# Side-chain substitutions in an antibody Fv directed at a bacterial ferritin

A helical surface that mixes aromatic and aliphatic side chains with charged groups and exposed backbone poses a double problem: a binder must cover the nonpolar parts while giving partners to the polar groups it buries. The target here, the iron-storage protein ferritin from Gammaproteobacteria, presented such a surface. All structures and effects on binding described below were computed, not measured.

Target: MLKTDMIDKLNEQMNLELYSSLLYQQMSAWCSYHSFEGAAAFLRRHAQEEMTHMQRLFDYLTDTGSLPRINAIASPFAEYASLDELFRQTYEHEQLINAKK

Starting Fv: VH: DVQLQESGPSLVKPSQTLSLTCSVTGDSIEFGIWSWIRKFPGNRLEYMGYVYSDDFAFYNPSLKSRISITRDTSKNQYYLDLNSVTTEDTATYYCANLYRDYWGQGTLVTVSA VL: DIVLTQSPATLSVTPGNSVSLSCRASQSVSNYLHWYQQKSHESPRLLIKYATESLSGIPSRFSGSGSGTDFTLSINSVETEDFGMYFCQQSRNELFTFGGGTKLEIK

Structure prediction before any mutation:
């Protein structure tokens, strides 16, 4: 049995992984639109990796008797000034996610 | 002030690997895209590729089987490795971030027996 | 590959006169076209970004125009320090390409 504060932390982490997956998917769409197909493929794979991480936390919560809760999700930014700026934003997002862990 | 500086051998024999280092000061290579570009005799510029992360780099398809661009964020350096060089790889090699107008001074690499 | 064709290959000009350098793309690059100057023994320097955008520290005599496939770099009242190579570069896709260059030289 998981303690309540652990359940809350795991559920928060699950939602962060879900948001990260959606953000990278949106970035991949921007890259494809601008013909950055190498970057688009990478970001799509990265979005899938984040979804896998989310699913593992979801399954762990379920397997230990908890109800996973998906929170309200903000729309990811869809516009970027350049590929360089897009990859600055991916870096900053990863730093933010690591700080919350 | 941001500074990029290329380092490595000026002479490489055919069939060997050309290895160059870009040392970056004044900005972090942990974000953005960091490129290698070469200028052949006759002033033709060729974009070689960029590195973003330990898991992602983009390469010019014409070089894809021979090129590797990697980084070491703890040293704030990124690298070019070009395998199986020929005399046609003789060029001035630049490290750069084109979006920020950062360029190294360039290093001439001659491939000769 | 998006091919950028620059013309003329060499442009001889008397200082004080104005010139235009051409860059044509093999397919539309929208406004993702940039101009560089490279003087002997120096690294390239960005003059104009996104076809028309001026940069801090670049003399106002440099201007860019065009979109799609046809682009022009204009230099009003050429100065002796302006002689050297000029390249266009596209960033419409990940395989950035450069034009073959225009050499600007004293007449």
């Amino acid at each position: 049995m998981l303690k309540t504060d652990m359940i809350d932390k795991l559920n928060e982490q699950m939602n962060l992984e879900l948001y990260s997956s959606l953000l990278y998917q949106q970035m991949s769409a921007w890259c494809s639109y601008h013909s950055f197909e190498g970057a688009a493929a990478f970001l799509r794979r990265h979005a899938q990796e984040e979804m896998t991480h989310m699913q593992r936390l979801f399954d762990y919560l379920t397997d230990t008797g908890s109800l996973p809760r998906i929170n309200a999700i903000a729309s990811p930014f869809a516009e970027y000034a350049s590929l360089d700026e897009l990859f600055r934003q991916t870096y900053e997002h990863e730093q933010l996610i690591n700080a919350k862990k | 002030d941001v500074q990029l500086q290329e380092s490595g051998p000026s002479l490489v024999k055919p069939s060997q690997t050309l290895s160059l280092t870009c040392s970056v000061t004044g900005d972090s290579i942990e974000f953005g895209i960091w490129s290698w570009i070469r200028k052949f005799p006759g002033n033709r510029l060729e974009y070689m590729g960029y590195v973003y992360s330990d898991d992602f780099a983009f390469y010019n398809p014409s070089l894809k089987s021979r090129i590797s661009i990697t980084r070491d964020t703890s040293k704030n350096q990124y690298y070019l490795d070009l395998n199986s060089v020929t005399t046609e790889d003789t060029a001035t090699y630049y490290c750069a971030n084109l979006y920020r107008d950062y360029w190294g001074q360039g290093t001439l690499v001659t491939v000769s027996a | 590959d998006i091919v950028l064709t620059q013309s003329p290959a060499t442009l001889s000009v008397t200082p004080g006169n104005s010139v235009s350098l051409s860059c044509r793309a093999s397919q539309s690059v929208s406004n993702y076209l940039h101009w560089y100057q490279q003087k002997s023994h120096e690294s390239p320097r960005l003059l104009i970004k996104y076809a028309t955008e001026s940069l801090s520290g670049i003399p106002s005599r440099f201007s860019g125009s065009g979109s799609g496939t046809d682009f022009t770099l204009s230099i009003n009242s050429v100065e002796t320090e302006d002689f050297g190579m000029y390249f266009c570069q596209q960033s419409r896709n990940e395989l950035f390409t450069f034009g073959g260059g225009t050499k600007l030289e004293i007449k």

Binder residues are marked HC (heavy chain) or LC (light chain), and unmarked numbered residues belong to ferritin. Numbering is sequential along each chain and follows no antibody scheme. Each step was made from, and compared with, the best design so far, called the reference.

## 1. Leucine in place of both HC Tyr52 and HC Phe56

HC Tyr52 lay against Phe42 and Phe87 and hydrogen-bonded to Thr90, while HC Phe56 covered Gly38, Ala39, Phe42 and Phe87. The double substitution ranked far lower than the starting design. HC Leu52 kept only Phe87, and HC Leu56 lost that residue. Leucines probably covered this aromatic patch less well than rings, although the two effects were not separated.

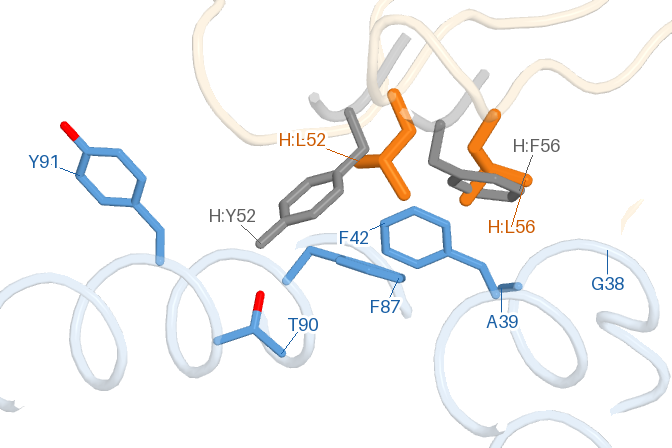
Leucines (orange) in place of HC Tyr52 and HC Phe56 (gray), with ferritin's Gly38, Ala39, Phe42, Phe87 and Thr90 in blue. Only one of the repeated predictions is pictured each time, with dashes for its possible hydrogen bonds; a bond that most other predictions lack is treated as absent in the text.

## 2. Tryptophan in place of HC Tyr99

The tyrosine, in CDR-H3, rested on Ser82, Leu83 and Asp84. Its replacement was predicted to impair binding. Tryptophan retained Ser82 and Asp84 but not Leu83, suggesting that the bulkier indole fitted less well.

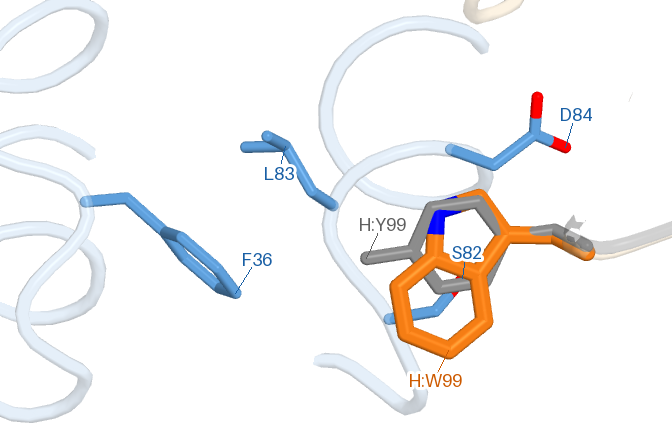
Tryptophan in place of HC Tyr99, with Ser82, Leu83 and Asp84.

## 3. Proline in place of HC Gly32

This CDR-H1 glycine only grazed Asp84, Phe87 and Arg88. The variant ranked about level with the reference and was not kept. Proline reached Phe87, but HC Ile33 and HC Asn97 lost their hydrogen bonds to Asp84, so gains and losses may have cancelled.

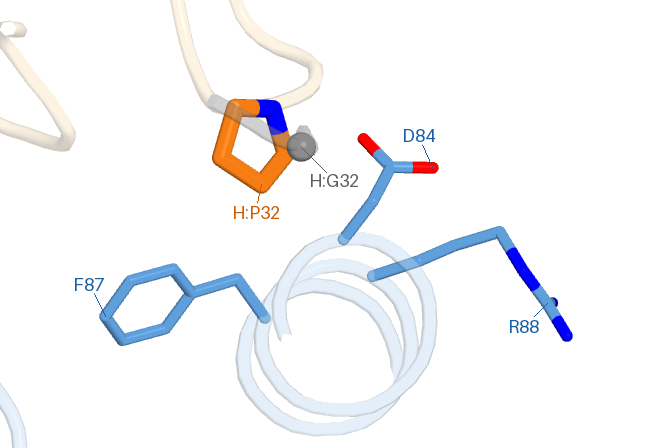
Proline in place of HC Gly32, with Asp84, Phe87 and Arg88.

## 4. Isoleucine in place of HC Phe56

The CDR-H2 phenylalanine spanned Gly38, Ala39, Phe42 and Phe87. With isoleucine, the design scored far below the reference. The complex could not be modelled reliably, leaving the new contacts unknown. A β-branched side chain may be unable to lie flat over glycine and alanine as a ring can.

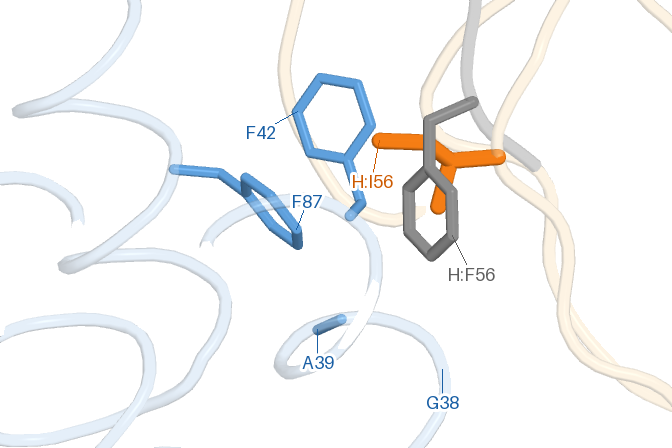
Isoleucine in place of HC Phe56, with Gly38, Ala39, Phe42 and Phe87.

## 5. Tryptophan in place of HC Phe31

In CDR-H1, the phenylalanine leaned on Arg88 and Tyr91. The substitution was predicted to improve binding and entered the reference. Tryptophan kept both contacts and added Asp84. Elsewhere, HC Ile33 took over Leu83 from HC Tyr50 and HC Tyr99, and HC Asn97 lost its bond to Asp84. A broader, more polar ring plausibly suited the arginine and tyrosine.

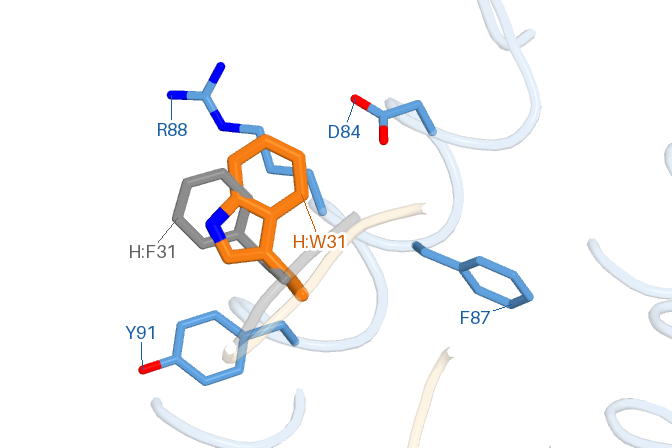
Tryptophan in place of HC Phe31, with Asp84, Arg88 and Tyr91.

## 6. Asparagine in place of HC Ser53, histidine in place of LC Tyr50

HC Ser53 scarcely reached Phe42, and LC Tyr50 had no persistent contact with ferritin. The pair outperformed the reference in silico, and both were carried forward. Neither new side chain engaged the target more closely. HC Tyr52 gained a hydrogen bond to the Phe87 backbone, while the HC Ile33 backbone lost one to Asp84. These contacts did not clearly explain the gain or assign it to either substitution.

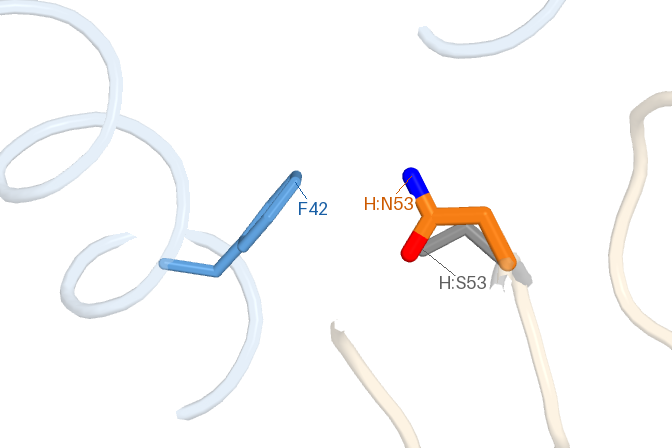
Asparagine in place of HC Ser53, with Phe42.

## 7. Isoleucine in place of HC Trp31

The indole touched Asp84, Arg88 and Tyr91. Isoleucine ranked lower. It still met Arg88 and Tyr91, but hydrogen bonds from HC Glu30 to Tyr91 and from HC Tyr52 to Phe87 disappeared. A compact aliphatic group was probably a poor replacement for an aromatic face.

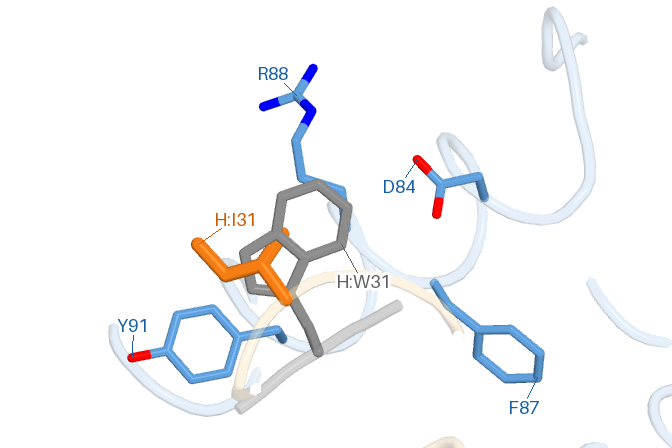
Isoleucine in place of HC Trp31, with Asp84, Arg88 and Tyr91.

## 8. Serine in place of HC Tyr50, tyrosine in place of HC Phe56

Both old rings contacted Phe87, and HC Phe56 also covered Gly38, Ala39 and Phe42. This design scored above the reference and replaced it. Serine made no lasting contact. HC Tyr56 left Phe87, kept its other partners and hydrogen-bonded to the backbone of Gly38 and Ala39. HC Asn53 now lay against Phe87, bonding to its backbone and to Thr90. The new hydroxyl, the room freed by serine, or both may have helped.

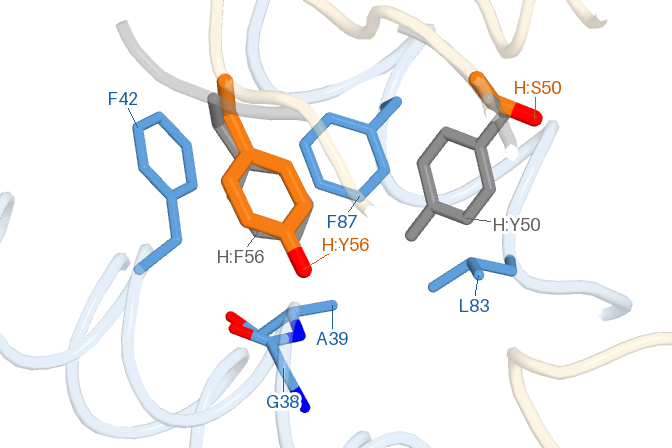
Serine in place of HC Tyr50 and tyrosine in place of HC Phe56, with Gly38, Ala39, Phe42 and Phe87.

## 9. Leucine in place of HC Ile33

The isoleucine by now touched only Leu83. Predicted binding was essentially unchanged, and the reference stood. Leucine held Leu83 and restored a backbone hydrogen bond to Asp84, a gain perhaps offset by HC Asn53 losing Phe87 and Thr90.

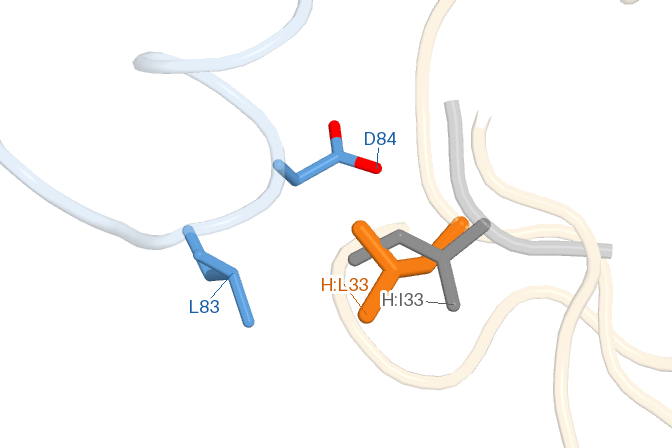
Leucine in place of HC Ile33, with Leu83 and Asp84.

## 10. Valine in place of HC Tyr56

The tyrosine covered Gly38, Ala39 and Phe42, bonding to the backbone of the first two. Valine underperformed in silico by a wide margin. Only its Phe42 contact remained, and LC Arg92 lost a bond to Ser35. As in steps 1 and 4, an aliphatic side chain seemed to lack the reach and flatness of a ring.

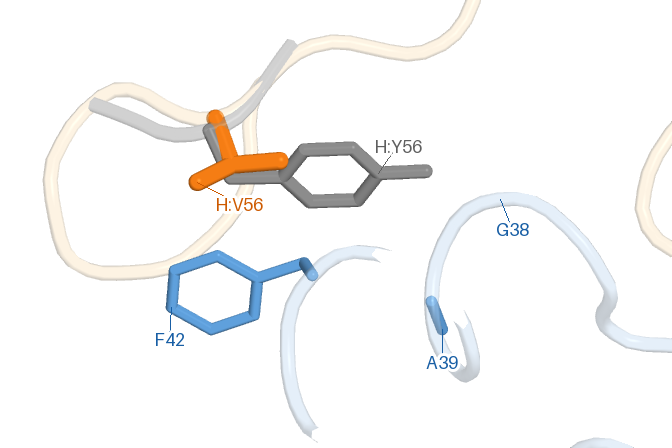
Valine in place of HC Tyr56, with Gly38, Ala39 and Phe42.

## 11. Valine in place of HC Trp31, tyrosine in place of LC Glu94

HC Trp31 met Asp84, Arg88 and Tyr91. LC Glu94, in CDR-L3, sat against Phe36, Gly38 and Ala39, hydrogen-bonding to the backbone of the last two. Together the substitutions were predicted to impair binding severely, and no dependable structure emerged. A carboxylate suits the free backbone amides at the start of a helix, so its removal may have mattered, but so may the loss of the indole.

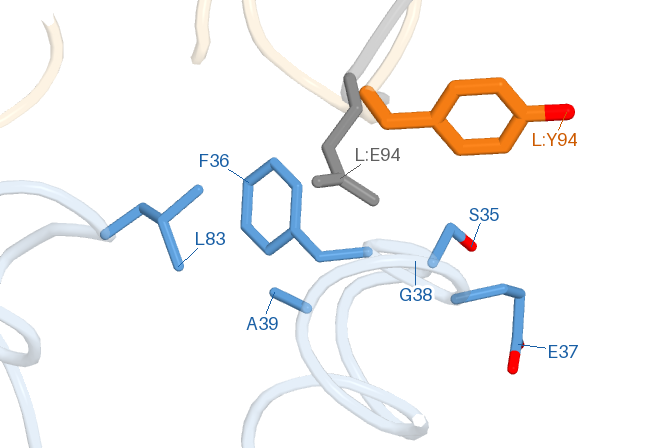
Tyrosine in place of LC Glu94, with Phe36, Glu37, Gly38 and Ala39.

## 12. Tyrosine in place of HC Ile33

Leu83 was the isoleucine's sole partner. The variant ranked far lower. Tyrosine also touched Leu83, but HC Tyr56 lost its hold on Ala39, and LC Glu94 no longer packed against that residue. The larger ring may have displaced the binder.

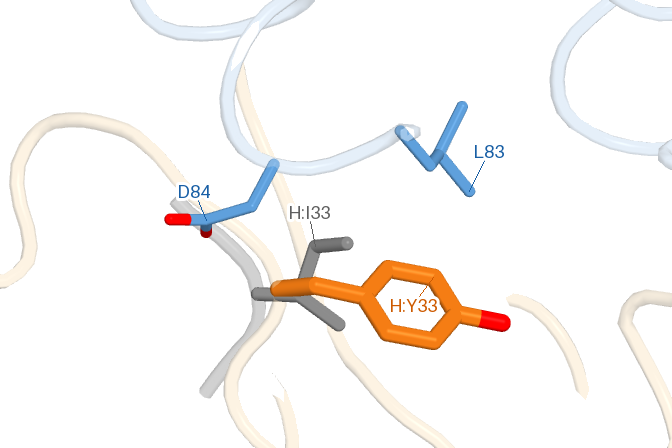
Tyrosine in place of HC Ile33, with Leu83 and Asp84.

## 13. Phenylalanine in place of HC Tyr99

The tyrosine lay on Leu83 and Asp84. Phenylalanine scored on a par with it and was not adopted. Both contacts persisted, suggesting that the hydroxyl contributed little.

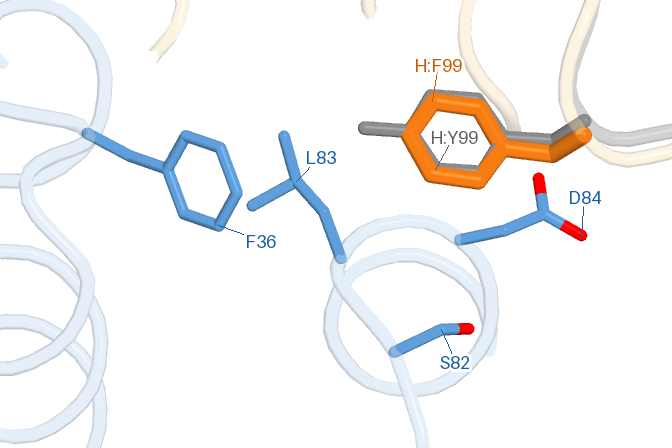
Phenylalanine in place of HC Tyr99, with Leu83 and Asp84.

## 14. Tyrosine in place of HC Trp31

Tryptophan bridged Asp84, Arg88 and Tyr91. The ranking hardly moved, and the reference was retained. Tyrosine contacted only Arg88 and Tyr91, as phenylalanine and isoleucine had. An aromatic ring bearing a polar group therefore seemed more important than reaching Asp84.

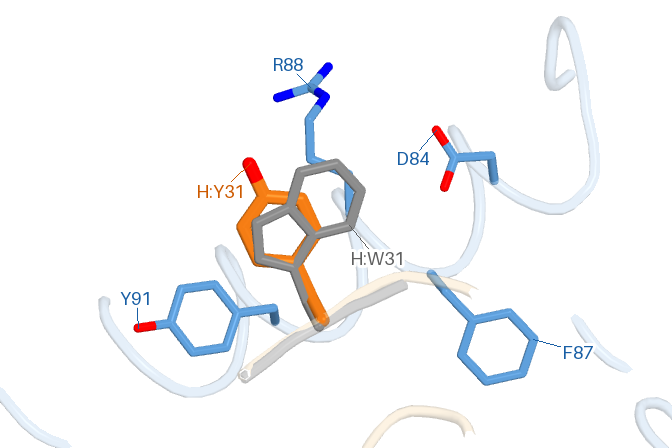
Tyrosine in place of HC Trp31, with Asp84, Arg88 and Tyr91.

## 15. Phenylalanine in place of HC Tyr99, lysine in place of LC Arg92

HC Tyr99 rested on Leu83 and Asp84, while LC Arg92 hydrogen-bonded to Ser35 and the His34 backbone. The pair roughly matched the reference in silico and was not kept. Phenylalanine preserved its packing, whereas lysine merely brushed His34, Ser35 and Phe36. The arginine's bonds apparently added little.

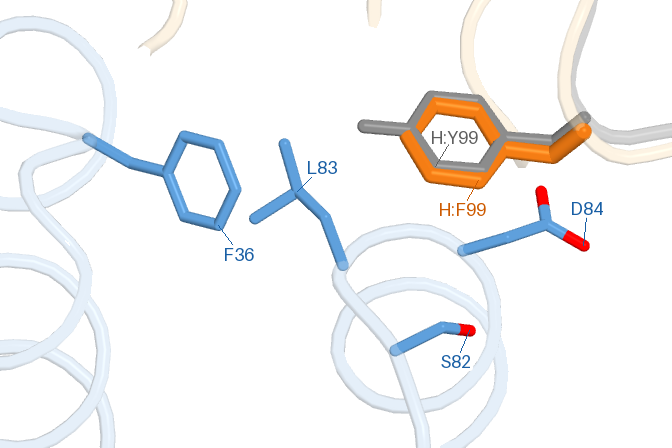
Phenylalanine in place of HC Tyr99, with Phe36, Ser82, Leu83 and Asp84.

## Final design and preferences of the site

The best design came from step 8 and ranked far higher than the start, with a confidently predicted interface. It carried HC Trp31, HC Ser50, HC Asn53, HC Tyr56 and LC His50.

Final Fv: VH: DVQLQESGPSLVKPSQTLSLTCSVTGDSIEWGIWSWIRKFPGNRLEYMGSVYNDDYAFYNPSLKSRISITRDTSKNQYYLDLNSVTTEDTATYYCANLYRDYWGQGTLVTVSA VL: DIVLTQSPATLSVTPGNSVSLSCRASQSVSNYLHWYQQKSHESPRLLIKHATESLSGIPSRFSGSGSGTDFTLSINSVETEDFGMYFCQQSRNELFTFGGGTKLEIK

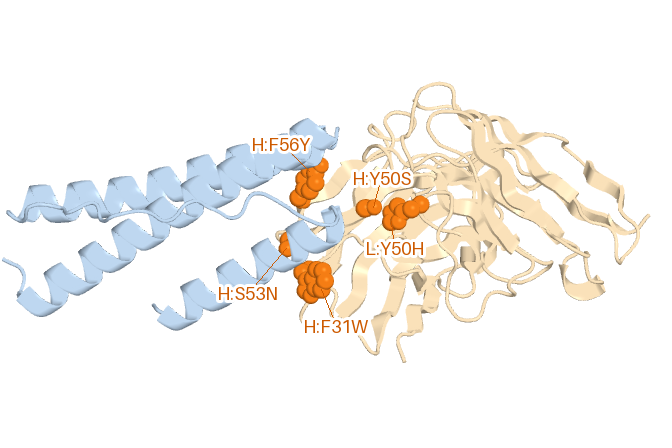
The final complex, with ferritin pale blue, the Fv pale orange and the substituted side chains as orange spheres.

The predictions favored two aromatic anchors: tryptophan or tyrosine at HC 31, against Arg88 and Tyr91, and a ring at HC 56, over Gly38, Ala39 and Phe42. The latter did best as tyrosine accompanied by HC Ser50. Near Leu83, they favored isoleucine or leucine at HC 33 and tyrosine or phenylalanine at HC 99.

Polar contacts completed the modelled interface, although their individual worth was not isolated. HC Arg100 formed a salt bridge with Asp84, and hydrogen bonds joined HC Glu30 to Tyr91, HC Asn53 to Phe87 and Thr90, and LC Glu94 to the backbone of Gly38 and Ala39.

The predictions disfavored aliphatic side chains at HC 31 or HC 56, the added bulk of tyrosine at HC 33 or tryptophan at HC 99, and the joint loss of the HC 31 ring and the LC 94 carboxylate.